# Side chain changes in a minibinder against toxin CcdB

Target, toxin CcdB from Alphaproteobacteria: MARFRAYKMASSKLLVLDLQADLLDDLKTRVIVPLYPVAELSWSMPRLNPRFAIRGELHVMATQRMAAVPAQDLGELVADLSAYRDEILAATDFLFQGF

Starting minibinder: GSRRLFRRLERLYRKAKRRRKGIKDEEAAFELFQEFFRDAQAVLEEEFERASEAEREALEKEFDRVLQARLKALKQ

Modelled complex:
Amino acid sequence: MARFRAYKMASSKLLVLDLQADLLDDLKTRVIVPLYPVAELSWSMPRLNPRFAIRGELHVMATQRMAAVPAQDLGELVADLSAYRDEILAATDFLFQGF
Amino acid sequence: GSRRLFRRLERLYRKAKRRRKGIKDEEAAFELFQEFFRDAQAVLEEEFERASEAEREALEKEFDRVLQARLKALKQ
């Protein structure tokens, strides 16, 4: 598991983006946000909810739905989104700072 | 509104498409795709801030529609 990777949850089709710093890989939990196909998130705004292409489909980062999950609940690696770290961090900064 | 968003996205897309034709390296093509996506999201943010509340949902739907349609073209 690594920060800025997208995983499929082990028991569902939900995709999640891993936000946990790599130094903290030994924790029993991971802090994640959902990645939904764009049609599934009914409310969004660009700064809070950046879009990414995953396996040819446009997804939206649901930053406001951040959660901690058990590390064993993360399944298949589906994408590496580390190239978008600035956009991801801007979204989490906006969530916590409001600017 | 949506017409301005479409024009700006098409300008970015045409630039990316021209650059894509000269690229044979898969990593360079991926980097071009990422650059296009970052630039497109910045355009959406700017247009969203300028838009009235009534226009914003339509703006985001147009963005999603245009980008989804262009995803395959840039991978080739």

All structures and binding effects described here were predicted by a computer model, and none was measured in a laboratory.

## Round 1: Phe37Val

The binder's Phe37, on helix 2, rested against the target's Ala53, Leu58 and Tyr84. Replacing it with valine was expected to enhance affinity greatly, and this variant became the template, the best design so far and the basis for further changes.

Val37 touched the target's Arg51 and Leu58, while the binder's Gln34 gained a hydrogen bond to the backbone of target Ala53. The smaller side chain probably let the helix settle more snugly.

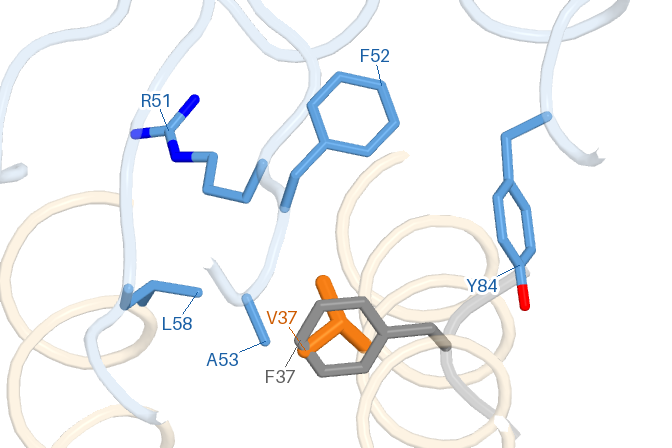
Phe37Val, with the old side chain in gray, the new one in orange, and target residues Arg51, Phe52, Ala53, Leu58 and Tyr84 in blue. Only one of the repeated predictions is pictured each time, with dashes for its possible hydrogen bonds; the description keeps to bonds found in a majority of the models.

## Round 2: Asp39Arg

Asp39, on the binder's helix 2, had no stable contact with the target and was changed to arginine. The charge reversal was expected to reduce affinity, so the template stayed as it was.

Arg39 made no lasting contact either, which leaves the result unexplained by the interface.

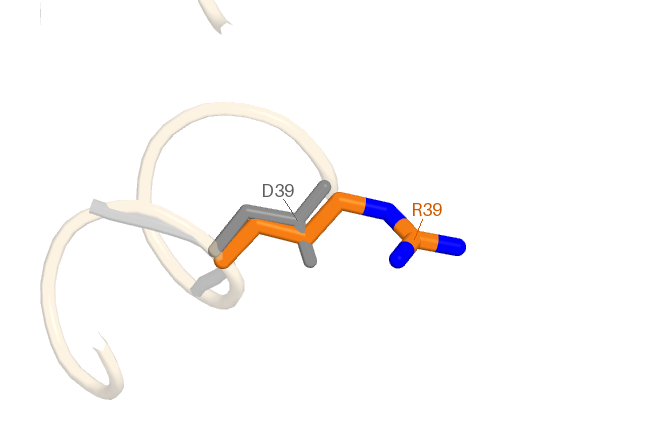
Asp39Arg, with no target residue near enough to be drawn.

## Round 3: Leu71Ser

On helix 3, serine replaced the binder's Leu71, which lay against the target's Ala53 and Leu58. A large reduction in affinity was predicted, and leucine was retained.

The variant could not be placed on the target with confidence. A small polar side chain presumably could not cover this hydrophobic patch.

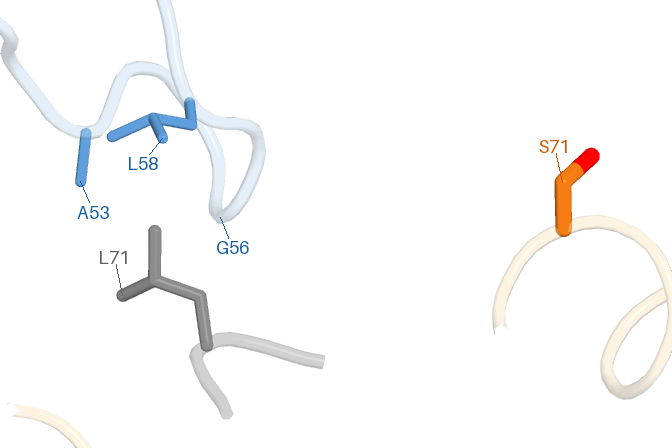
Leu71Ser, overlaid on the template's pose, with target Ala53, Gly56 and Leu58.

## Round 4: Asp64Asn

The binder's Asp64, on helix 3, touched target Val38 and formed a salt bridge with target Arg51. Its neutral counterpart, asparagine, was expected to reduce affinity sharply and was not kept.

Asn64 still touched Val38 and hydrogen bonded to Arg51. Since the two side chains have nearly the same shape, the missing negative charge was the likely cause.

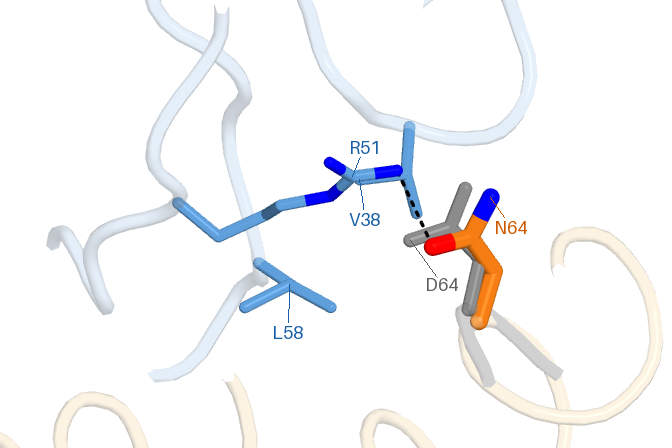
Asp64Asn beside target Val38, Arg51 and Leu58.

## Round 5: Glu31Leu

This round put leucine in place of the binder's Glu31, a helix 2 residue that hydrogen bonded to target Tyr84. Predicted affinity fell, and the template kept its glutamate.

Leu31 found no steady partner on the target. Its side chain cannot hydrogen bond, so it apparently gave up a polar contact without earning any packing in return.

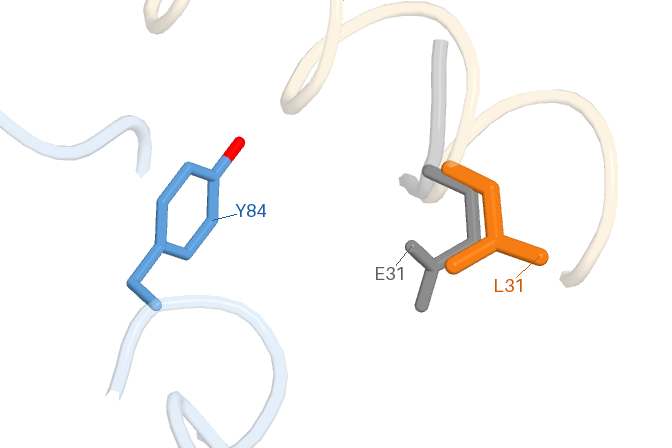
Glu31Leu near target Tyr84.

## Round 6: Glu60Met

Glu60, on the binder's helix 3, touched the target's Met45 and Pro46, hydrogen bonded to its Ser44 and formed a salt bridge with its Arg51. Methionine at this position was expected to enhance affinity, and it entered the template.

Met60 gave up both polar interactions but stayed against Met45 and Pro46, and the binder's Gln68 gained contact with target Leu58. A flexible nonpolar chain probably suited the methionine and proline surface better than a carboxylate, which is costly to remove from water.

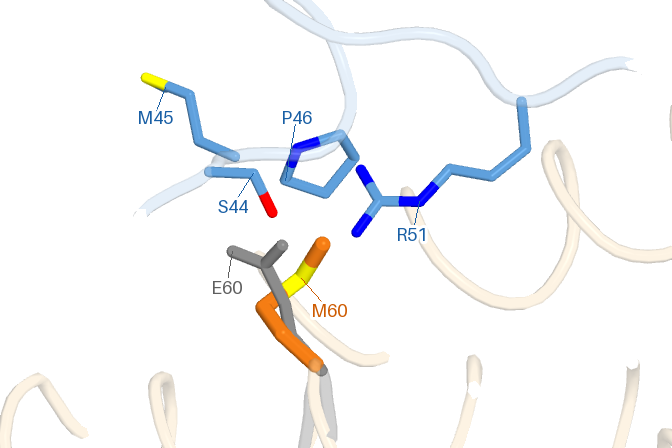
Glu60Met with target Ser44, Met45, Pro46 and Arg51.

## Round 7: Phe48Trp

The binder's Phe48, on helix 2, leaned on target Pro46 and was changed to tryptophan. The prediction was enhanced affinity, so the change was carried forward.

Trp48 reached target Met45 as well as Pro46. Its broader ring likely covered more of the nonpolar patch it shared with the binder's Met60.

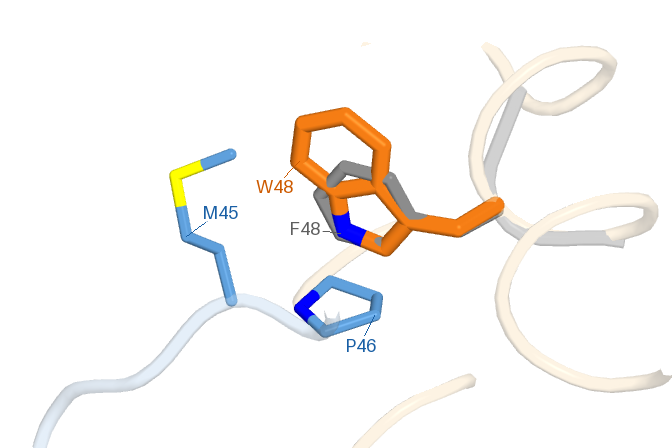
Phe48Trp next to target Met45 and Pro46.

## Round 8: Val37Phe

The binder's Val37, now touching target Arg51, Phe52 and Leu58, was changed back to phenylalanine. This was expected to reduce affinity greatly, and valine stayed.

Phe37 contacted target Ala53 and Leu58, and the binder's Gln34 lost its hydrogen bond to the Ala53 backbone. That mirrored round 1, supporting the idea that a bulky ring here kept neighboring residues from seating well.

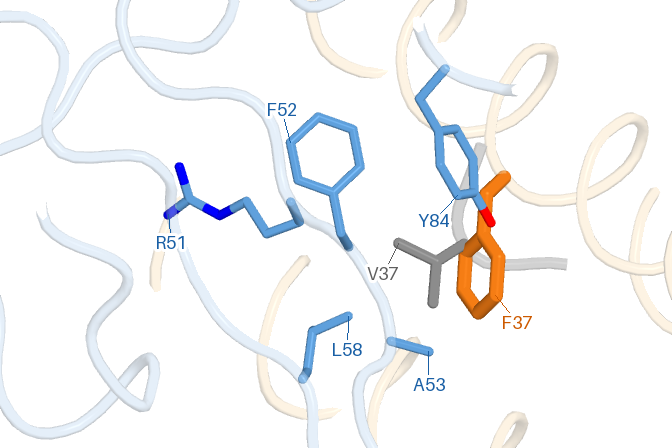
Val37Phe among target Arg51, Phe52, Ala53, Leu58 and Tyr84.

## Round 9: Val37Arg

Arginine was next to replace the binder's Val37 against target Arg51, Phe52 and Leu58. A steep drop in affinity was predicted, leaving the template unchanged.

Arg37 hydrogen bonded to the target's Arg51 backbone, touched its Tyr84 and formed a salt bridge with its Glu87. However, the binder shifted, and its Phe30, Phe33 and Gln34 each lost an interaction. The long side chain seems to have found partners at the expense of the overall fit.

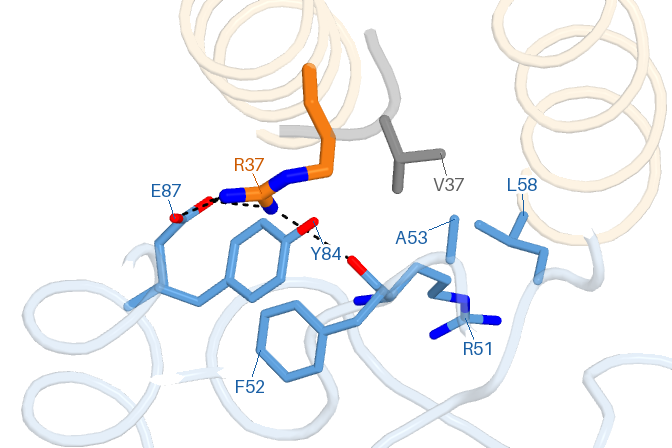
Val37Arg with target Arg51, Phe52, Ala53, Leu58, Tyr84 and Glu87.

## Round 10: Glu35Leu

The binder's Glu35, on helix 2, hydrogen bonded through its backbone to target Tyr84. A change to leucine was expected to leave affinity about the same and was not adopted.

Leu35 had no persistent target contact. Gains and losses elsewhere may have balanced out, and the glutamate side chain probably contributed little.

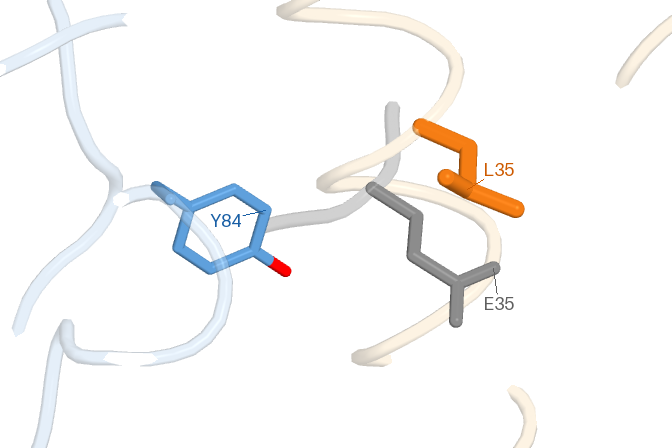
Glu35Leu near target Tyr84.

## Round 11: Arg38Trp

Tryptophan replaced the binder's Arg38, which lay on helix 2 against target Tyr84 and Glu87. Predicted affinity hardly moved, and arginine remained.

Trp38 kept both contacts and added target Pro50, while two contacts elsewhere disappeared. The position appeared to accept either large side chain, and touching an extra residue brought no clear benefit.

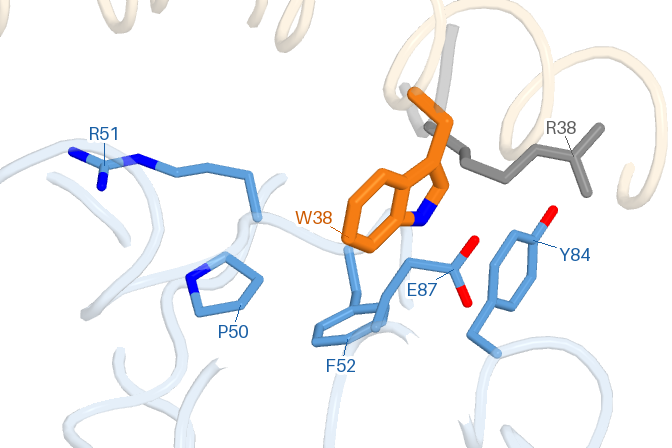
Arg38Trp with target Pro50, Arg51, Phe52, Tyr84 and Glu87.

## Round 12: Met60Tyr

The binder's Met60, resting on target Met45 and Pro46, was changed to tyrosine. The substitution was expected to reduce affinity severely, so methionine stayed.

Tyr60 left that patch, touching target Trp43 and Ser44 and hydrogen bonding to the backbones of target Ser42 and Ser44. The rigid ring probably could not fit where methionine had, and its new contacts apparently did not compensate.

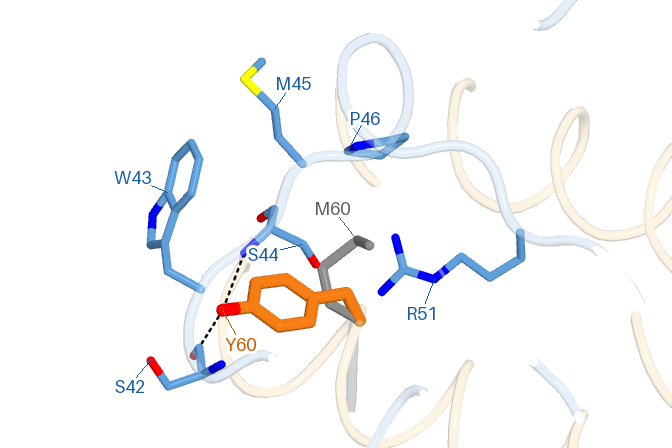
Met60Tyr alongside target Ser42, Trp43, Ser44, Met45, Pro46 and Arg51.

## Round 13: Phe30Tyr

Phe30, on the binder's helix 2, touched target Arg55. Adding a hydroxyl to make tyrosine was expected to reduce affinity, and the change was dropped.

Tyr30 hydrogen bonded to the backbone of target Ala53 instead of lying against Arg55, and the binder's Phe33, Val37 and Gln68 each lost a contact. The new bond may have been worth less than the ring's former packing.

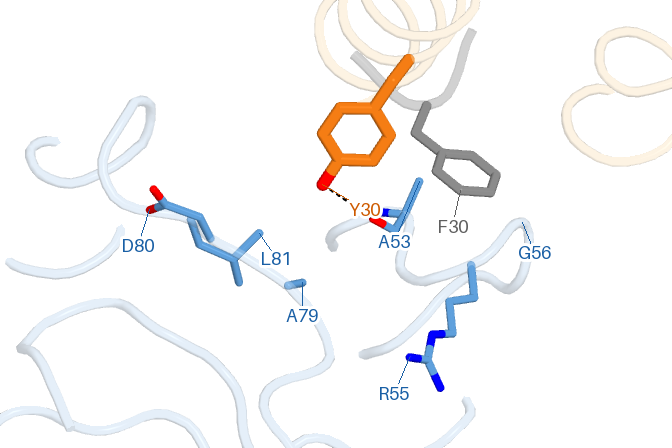
Phe30Tyr with target Ala53, Arg55, Gly56, Ala79, Asp80 and Leu81.

## Round 14: Leu67Asn

On helix 3, the binder's Leu67 sat against target Leu58 and was changed to asparagine. Affinity was expected to fall greatly, and the template kept leucine.

No reliable binding arrangement emerged. As at position 71, a polar residue facing Leu58 probably undermined the hydrophobic center of the interface.

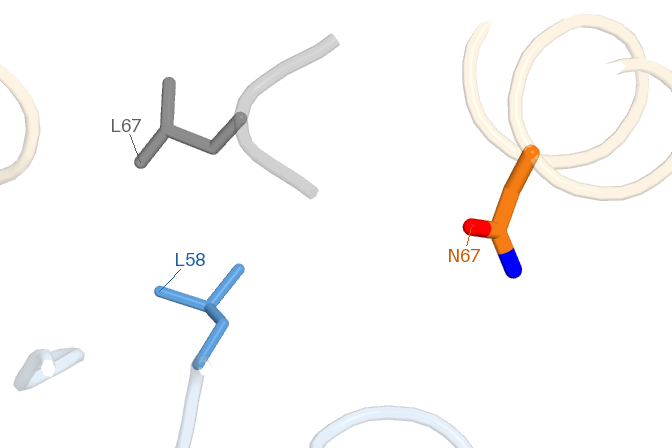
Leu67Asn, overlaid on the template's pose, with target Leu58.

## Round 15: Gln34Asn

The binder's Gln34, on helix 2, touched target Ala53 and Tyr84 and hydrogen bonded to the Ala53 backbone. Asparagine, one carbon shorter, was expected to enhance affinity and joined the template.

Asn34 preserved all of those interactions. Among other adjustments, the binder's Phe30 moved from target Arg55 to Ala79 and Leu81, and its Gln68 gained a hydrogen bond to the backbone of target Leu58. The shorter amide may have held the same bond with less flexibility to lose, while letting Phe30 reach a more hydrophobic spot.

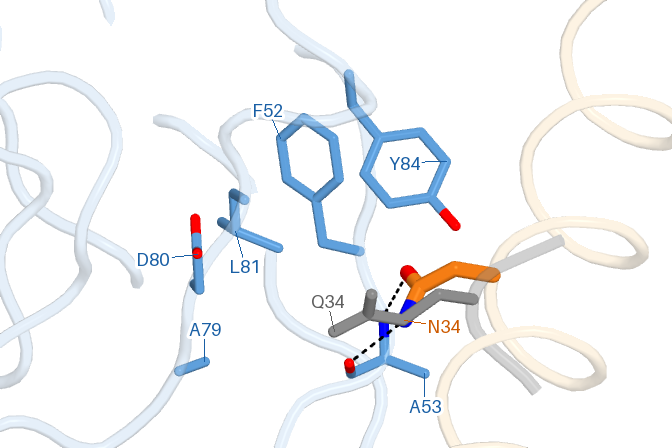
Gln34Asn with target Phe52, Ala53, Ala79, Asp80, Leu81 and Tyr84.

## Round 16: Val37Leu

Leucine replaced the binder's Val37, which in this template touched target Arg51 and Leu58. The prediction was greatly reduced affinity, so valine was retained.

The binder shifted on the target, Leu37 had no stable contact, and the binder's Phe30 and Phe63 lost their packing. Even one extra carbon, with different branching, seemed more than this site could accommodate.

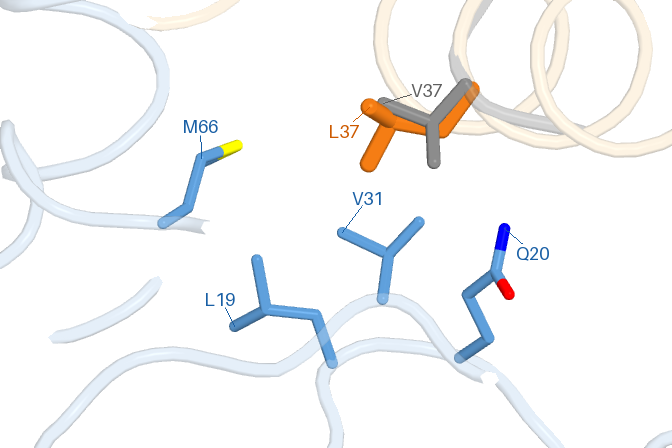
Val37Leu, with the template binder overlaid on the new pose, near target Leu19, Gln20, Val31 and Met66.

## The final design: Gln34Asn/Phe37Val/Phe48Trp/Glu60Met

The best design overall came from round 15. It had a confidently predicted interface and was expected to have far higher affinity than the starting minibinder.

Final sequence: GSRRLFRRLERLYRKAKRRRKGIKDEEAAFELFNEFVRDAQAVLEEEWERASEAEREALMKEFDRVLQARLKALKQ

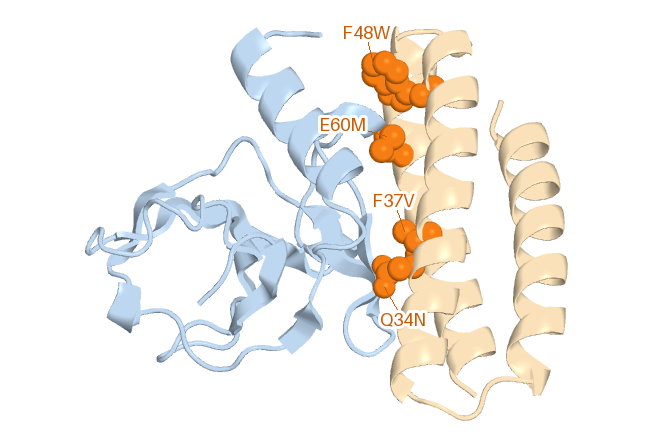
The final complex, with the target in pale blue, the binder in pale orange and the side chains of Gln34Asn/Phe37Val/Phe48Trp/Glu60Met as orange spheres.

## What CcdB wants from a binder

The predictions favored two binder helices laid over the target strands carrying Arg51, Ala53 and Leu58. At the center, binder position 37 did best with a compact hydrophobic residue: valine far outperformed phenylalanine, arginine and leucine. The binder's Leu67 and Leu71 covered target Leu58, and the polar replacement tried at each was strongly disfavored.

Around that center, the predictions favored a negative charge at binder position 64, facing target Arg51, and a short amide at 34, bonding to the target's Ala53 backbone. On the target's Met45 and Pro46, they preferred a broad tryptophan at 48 and a flexible, nonpolar methionine at 60 over the alternatives tried. Phenylalanine beat tyrosine at binder position 30, glutamate beat leucine at 31, and aspartate beat arginine at 39 for no evident reason. Positions 35 and 38 each tolerated the one change tested.

The modelled results argue against crowding position 37, neutralizing position 64, or giving up hydrophobic packing for extra polar contacts. New hydrogen bonds from positions 30, 37 and 60 all came with lower predicted affinity when the existing fit was disturbed.